# Mutating a nanobody against an Acinetobacter diguanylate cyclase

The target was a diguanylate cyclase from Acinetobacter, possibly just one domain of the enzyme.

Target sequence: MANQSSLAVYMIDVDYFKNYNDYYGHLKGDYILKTLVQTIQQILPENGFLARYGGEEFAVLLADISWQEAKAFAEQLCEVIRQLNLEHANRGDDKTWISIGVGAAIMDAEHIYKNVDRLLKTADQQLYQAKILHDSACIK

The binder was a nanobody of 115 residues.

Starting sequence: QVQLQESGGGLVQAGGSLRLSCAASGSVISTSIVTWYRQAPGKQREWVATMFSSGSTAYASSVEGRFTLSRDNAKNTVYLQMNSLKPEDTAVYYCNLFIRGTQYWGQGTQVTVSS

The site was a helical surface spanning target residues T39, Q42 and I43 and a stretch from Q68 to L84. The nanobody met it with CDR1, CDR2, CDR3 and framework residue W47. Numbering is sequential along each chain, rather than following an antibody scheme. All structures and binding effects here came from computer models, and none was measured.

Each mutant was built on the best design so far and compared with it. Mutated positions always belong to the nanobody.

## S32A and R100E

S32 in CDR1 grazed target E79 and Q83, while R100 in CDR3 made a backbone hydrogen bond to Q83. Replacing both was predicted to impair binding, and the starting design was kept. The mutant could not be placed reliably. Reversing a charge near a surface bearing E75 and E79 may have been unfavorable.

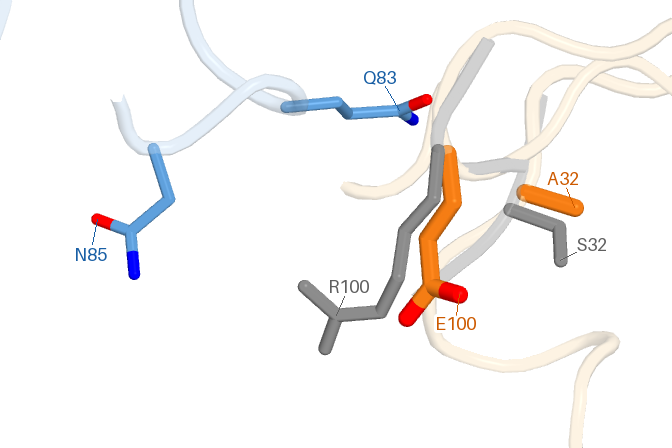
R100E and S32A are shown near target Q83 and N85, with old side chains gray, new ones orange and target residues blue. Dashes in these pictures mark polar contacts in a single prediction; the text counts only contacts that most of the models share.

## T31I and S32A

In CDR1, T31 had a backbone hydrogen bond to target Q83, and S32 lay at the edge of E79 and Q83. Predicted affinity was higher, and both mutations were carried forward. I31 kept the bond, and A32 brushed only Q83. No new contact explained the gain. Since S32A was acceptable here, R100E was the likelier cause of the previous loss.

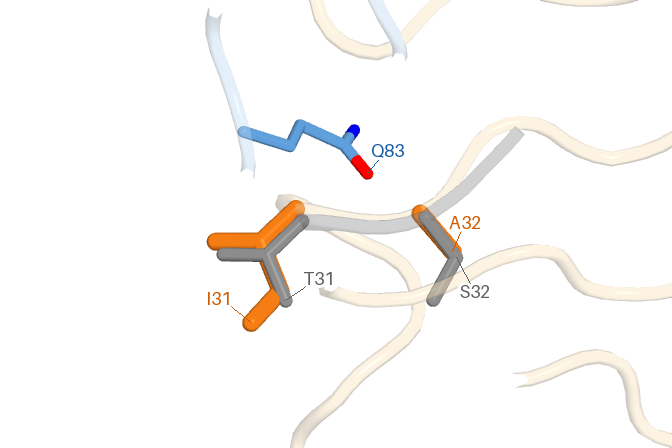
T31I and S32A are shown beside target Q83.

## V34T and I99V

V34 in CDR1 had no lasting contact with the target, and I99 in CDR3 only skimmed Q83. This pair was predicted to improve binding and joined the best design so far. T34 likewise made no persistent contact, and V99 still skimmed Q83. Any benefit may have come indirectly, through how the loops were supported.

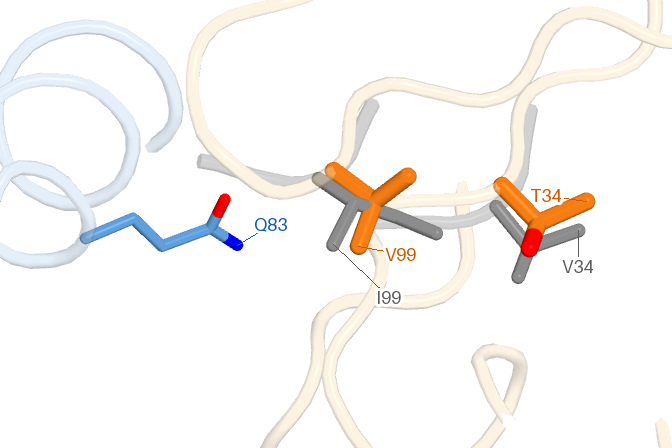
I99V and V34T appear with target Q83.

## I33K and S53H

I33 in CDR1 rested against target E79, to which S53 in CDR2 hydrogen-bonded through both backbone and side chain. Predicted affinity fell sharply, and the mutant was set aside. No dependable binding mode emerged. Lysine might seem a natural partner for glutamate, but the pair removed a branched packing group and a small hydroxyl, perhaps crowding E79 instead.

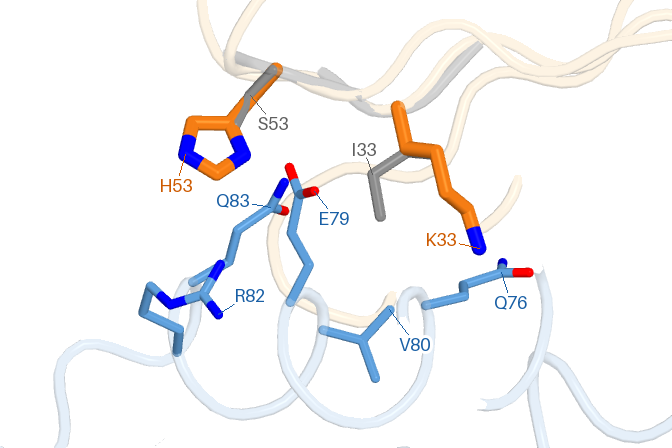
I33K and S53H are overlaid on the earlier design's pose, near target Q76, E79, V80, R82 and Q83.

## F98Y and G101P

In CDR3, F98 lay against target I43 and V80, and the backbone of G101 hydrogen-bonded to Q42. The mutations were predicted to impair binding severely and were dropped. The model found no convincing placement. Tyrosine would bring a hydroxyl to a nonpolar patch, while proline restricts the backbone and lacks an amide hydrogen, so either could have been responsible.

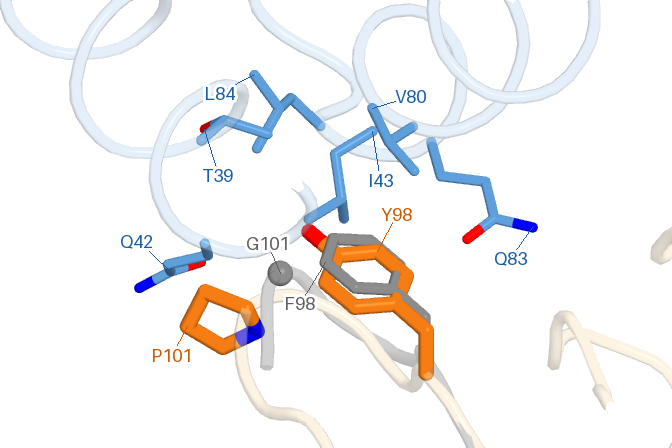
F98Y and G101P are shown among target T39, Q42, I43, V80, Q83 and L84.

## A32H and F52N

A32 made slight contact with target Q83, whereas F52 in CDR2 spread across A72, E75, Q76 and E79. The mutant had much lower predicted affinity and was discarded. Its position on the target was uncertain. Small, polar asparagine probably could not replace the ring's broad contact, and histidine may have been too bulky at 32.

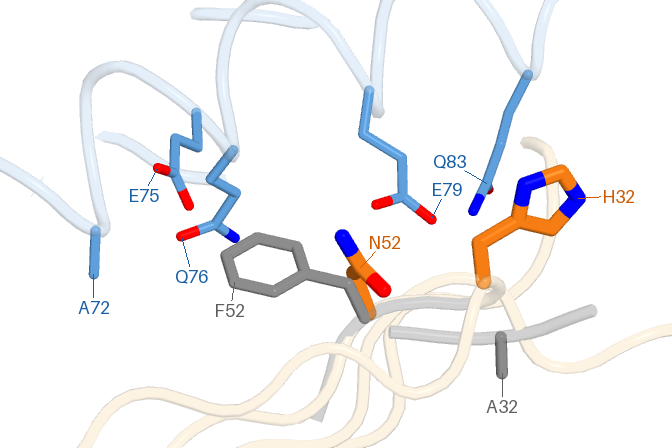
F52N and A32H are laid onto the earlier design's pose beside target A72, E75, Q76, E79 and Q83.

## I31D and G101L

Both old residues bonded through their backbones, I31 to target Q83 and G101 to Q42. A large loss of binding was predicted, leaving the best design so far unchanged. No trustworthy complex was obtained. Glycine can adopt backbone angles that leucine cannot easily reach, which may have mattered, as may the added negative charge.

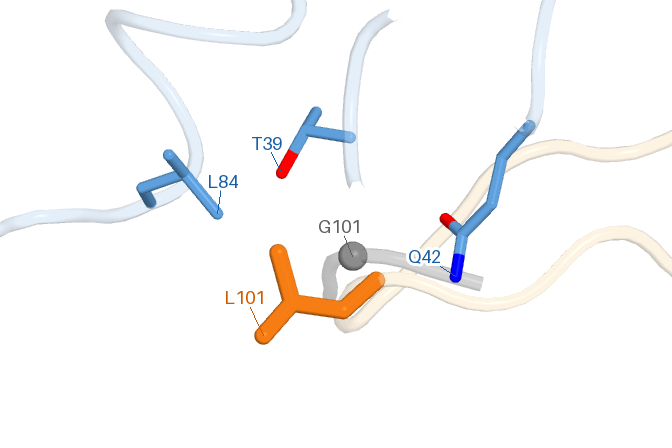
G101L is shown with target T39, Q42 and L84.

## F98L and Q103T

F98 covered target I43 and V80. Q103, also in CDR3, by now bonded to Q42 through its own backbone as well as to the backbone of Q42. Predicted affinity was far lower, and neither mutation was kept. The docking was unresolved. Both replacements were smaller, so the loop may have lost packing and hydrogen-bonding reach together.

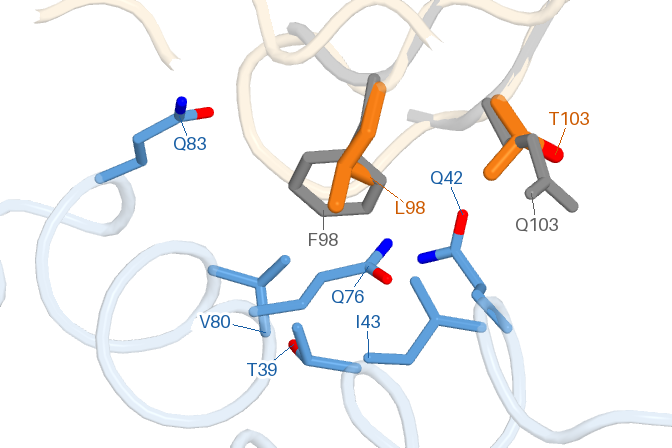
F98L and Q103T are superimposed on the earlier design's pose, with target T39, Q42, I43, Q76, V80 and Q83.

## A32F and G101D

A32 sat at the margin of target Q83, and G101 held its backbone bond to Q42. These mutations were predicted to impair binding heavily and were not retained. The nanobody had no well-defined placement. Both enlarged very small residues, which could have distorted the loops.

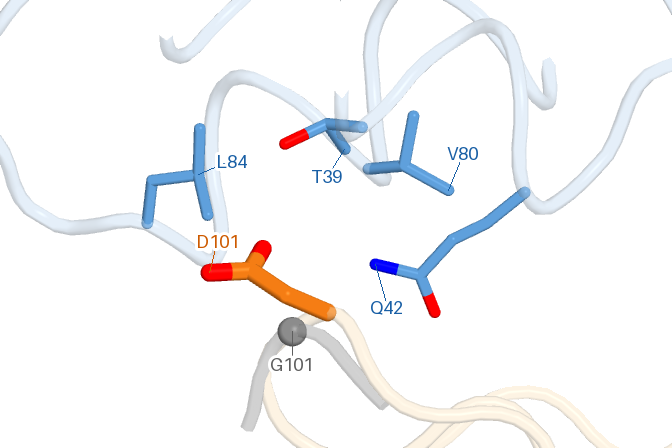
G101D is overlaid on the earlier design's pose near target T39, Q42, V80 and L84.

## I33V and V99A

I33 leaned on target E79, and V99 hardly reached Q83. Trimming both was predicted to improve binding, making this the best design so far. V33 contacted Q76 as well as E79, and A99 stayed marginal to Q83. Elsewhere, F98 gained packing against Q42, while F52 lost it against E79. The smaller side chains may have let the nanobody settle differently on the helices.

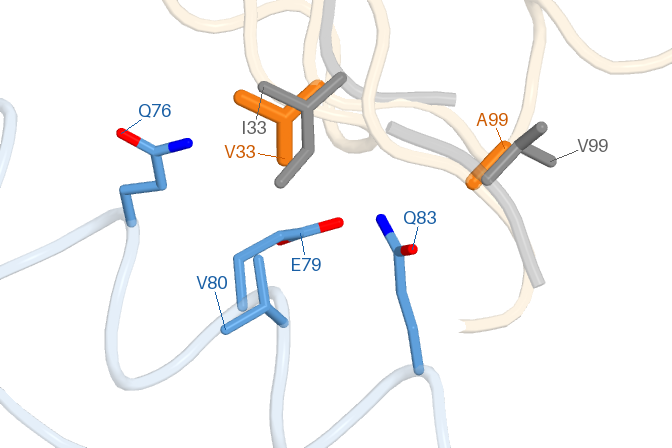
I33V and V99A are shown with target Q76, E79, V80 and Q83.

## F52G and T102S

F52 now lay across target A72, E75 and Q76, while T102 in CDR3 grazed Q42. Predicted affinity dropped steeply, and the mutant was passed over. It yielded no reliable pose. Removing the whole ring seemed a likelier cause than removing a methyl group at the periphery.

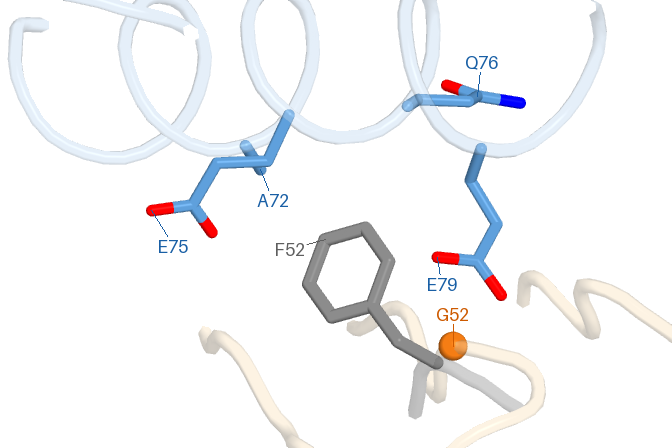
F52G is shown against target A72, E75, Q76 and E79.

## Y59F and G101Y

Y59 in CDR2 lightly touched target Q68, and G101 bonded to Q42 through its backbone. The pair was predicted to weaken binding greatly and was left behind. No clear binding mode was found. Y59F removed only a hydroxyl, so suspicion fell mainly on the large ring replacing glycine.

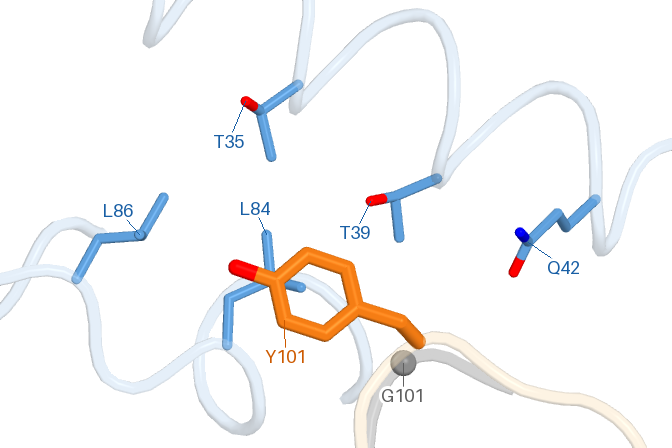
G101Y appears with target T35, T39, Q42, L84 and L86.

## A32P and F98I

A32 brushed target Q83, and F98 pressed against Q42, I43 and V80. Much lower affinity was predicted, so the best design so far stood. P32 still brushed Q83, while I98 contacted I43 and Q76 rather than Q42 and V80. V33 lost Q76, and the backbones of G101 and Q103 lost their bonds to Q42. The ring may have helped position CDR3, although proline could also have disturbed the fit.

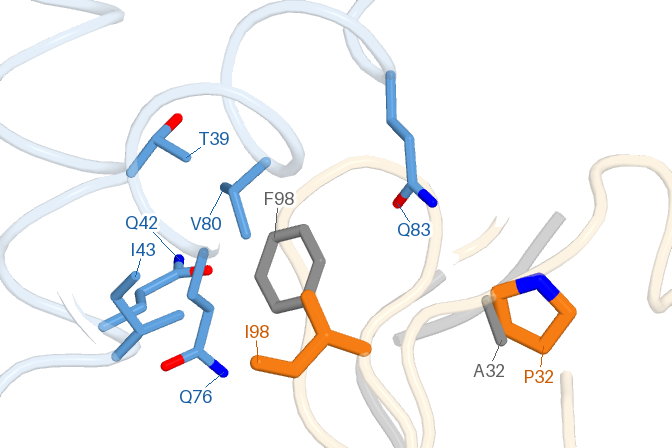
F98I and A32P are shown with target T39, Q42, I43, Q76, V80 and Q83.

## F52W and Q103N

F52 covered target A72, E75 and Q76, and Q103 was hydrogen-bonded to Q42. The mutations were predicted to impair binding substantially and were not adopted. The modelled arrangement was unreliable. Both kept their chemical class, but tryptophan may have been too large, or asparagine too short to reach the Q42 backbone.

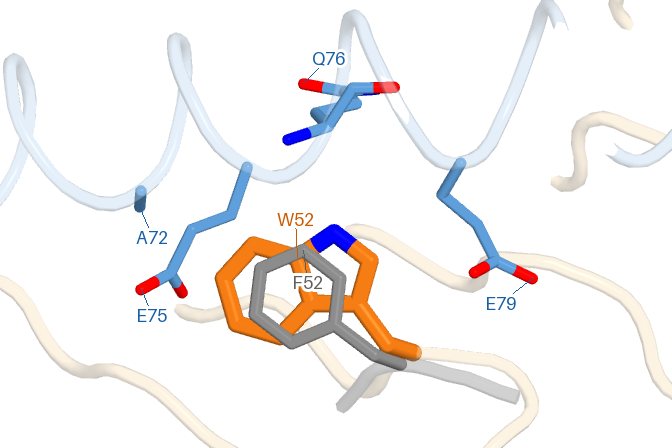
F52W is shown beside target A72, E75, Q76 and E79.

## I31R and V33I

I31 bonded through its backbone to target Q83, and V33 rested on Q76 and E79. Predicted affinity was essentially unchanged, and the existing design was retained. R31 preserved the bond, as suits a contact made by the backbone. I33 packed only against E79. Target Q42 gained a hydrogen bond from T102 but lost F98 packing and its bond with the Q103 backbone. These changes, or the two mutations, may have offset each other.

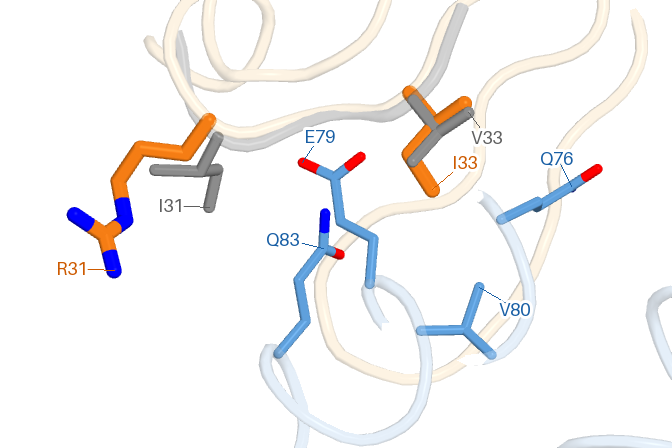
V33I and I31R are shown near target Q76, E79, V80 and Q83.

## F52Y and F98V

F52 lay on target A72, E75 and Q76, and F98 on Q42, I43 and V80. Changing both gave far lower predicted affinity, and the mutant was rejected. Y52 hydrogen-bonded to the A72 backbone and still packed against E75 and Q76. V98 kept I43 and V80 but lost Q42, as did the G101 backbone. The new bond apparently could not compensate for a loosened CDR3, though tyrosine may have carried its own cost.

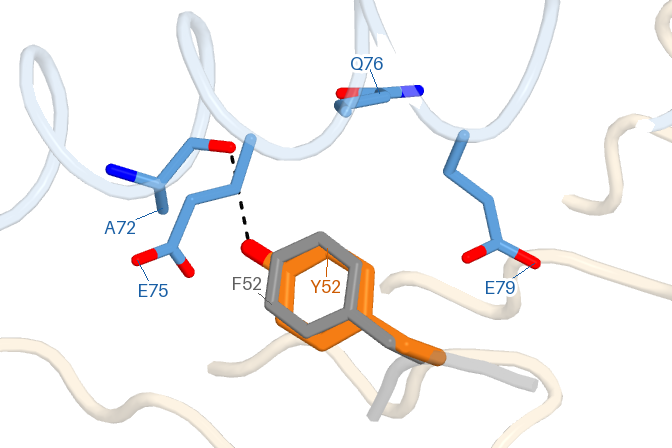
F52Y is shown with target A72, E75, Q76 and E79.

## I31S and G101F

The backbones of I31 and G101 bonded to target Q83 and Q42, respectively. This mutant was predicted to bind much more weakly and was not kept. Its pose remained uncertain. Position 31 had accommodated quite different residues, making the loss of glycine the more plausible cause.

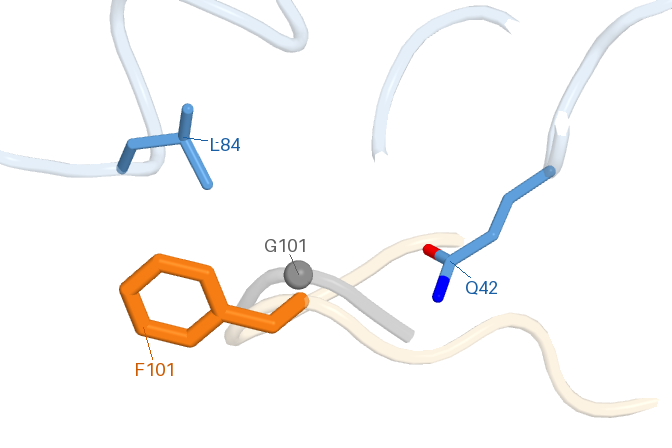
G101F is shown next to target Q42 and L84.

## The final design

The overall best design carried T31I, S32A, I33V, V34T and I99A, the last reached by way of valine. Its predicted affinity was far higher than that of the starting nanobody, and its interface was modelled with moderate confidence.

Final sequence: QVQLQESGGGLVQAGGSLRLSCAASGSVISIAVTTWYRQAPGKQREWVATMFSSGSTAYASSVEGRFTLSRDNAKNTVYLQMNSLKPEDTAVYYCNLFARGTQYWGQGTQVTVSS

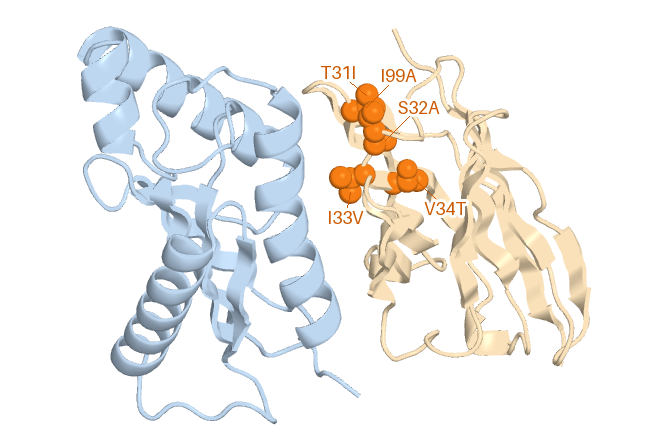
The whole final complex has the target in pale blue and the nanobody in pale orange, with side chains that differ from the start as orange spheres.

## What this target wants from a binder

The predictions favored keeping a set of aromatic residues against the helices: W47 on target Q68, E69 and A72, F52 on A72, E75 and Q76, and F98 on Q42, I43 and V80. W47 was never varied. Every mutant that replaced either phenylalanine had much lower predicted affinity, even with another aromatic residue.

Around that core, they favored glycine at 101 and glutamine at 103 for hydrogen bonds to target Q42, and serine at 53 for one to E79. Position 31 bonded to Q83 through its backbone and accepted threonine, isoleucine or arginine. The predicted gains came with modest changes nearby: isoleucine at 31, alanine at 32 and 99, threonine at 34, and valine at 33 against Q76 and E79.

The predictions argued against replacing G101, putting bulk or proline at 32, shortening Q103, introducing glutamate at 100, or combining lysine at 33 with histidine at 53. Because mutations always came in pairs, these individual preferences remained inferences.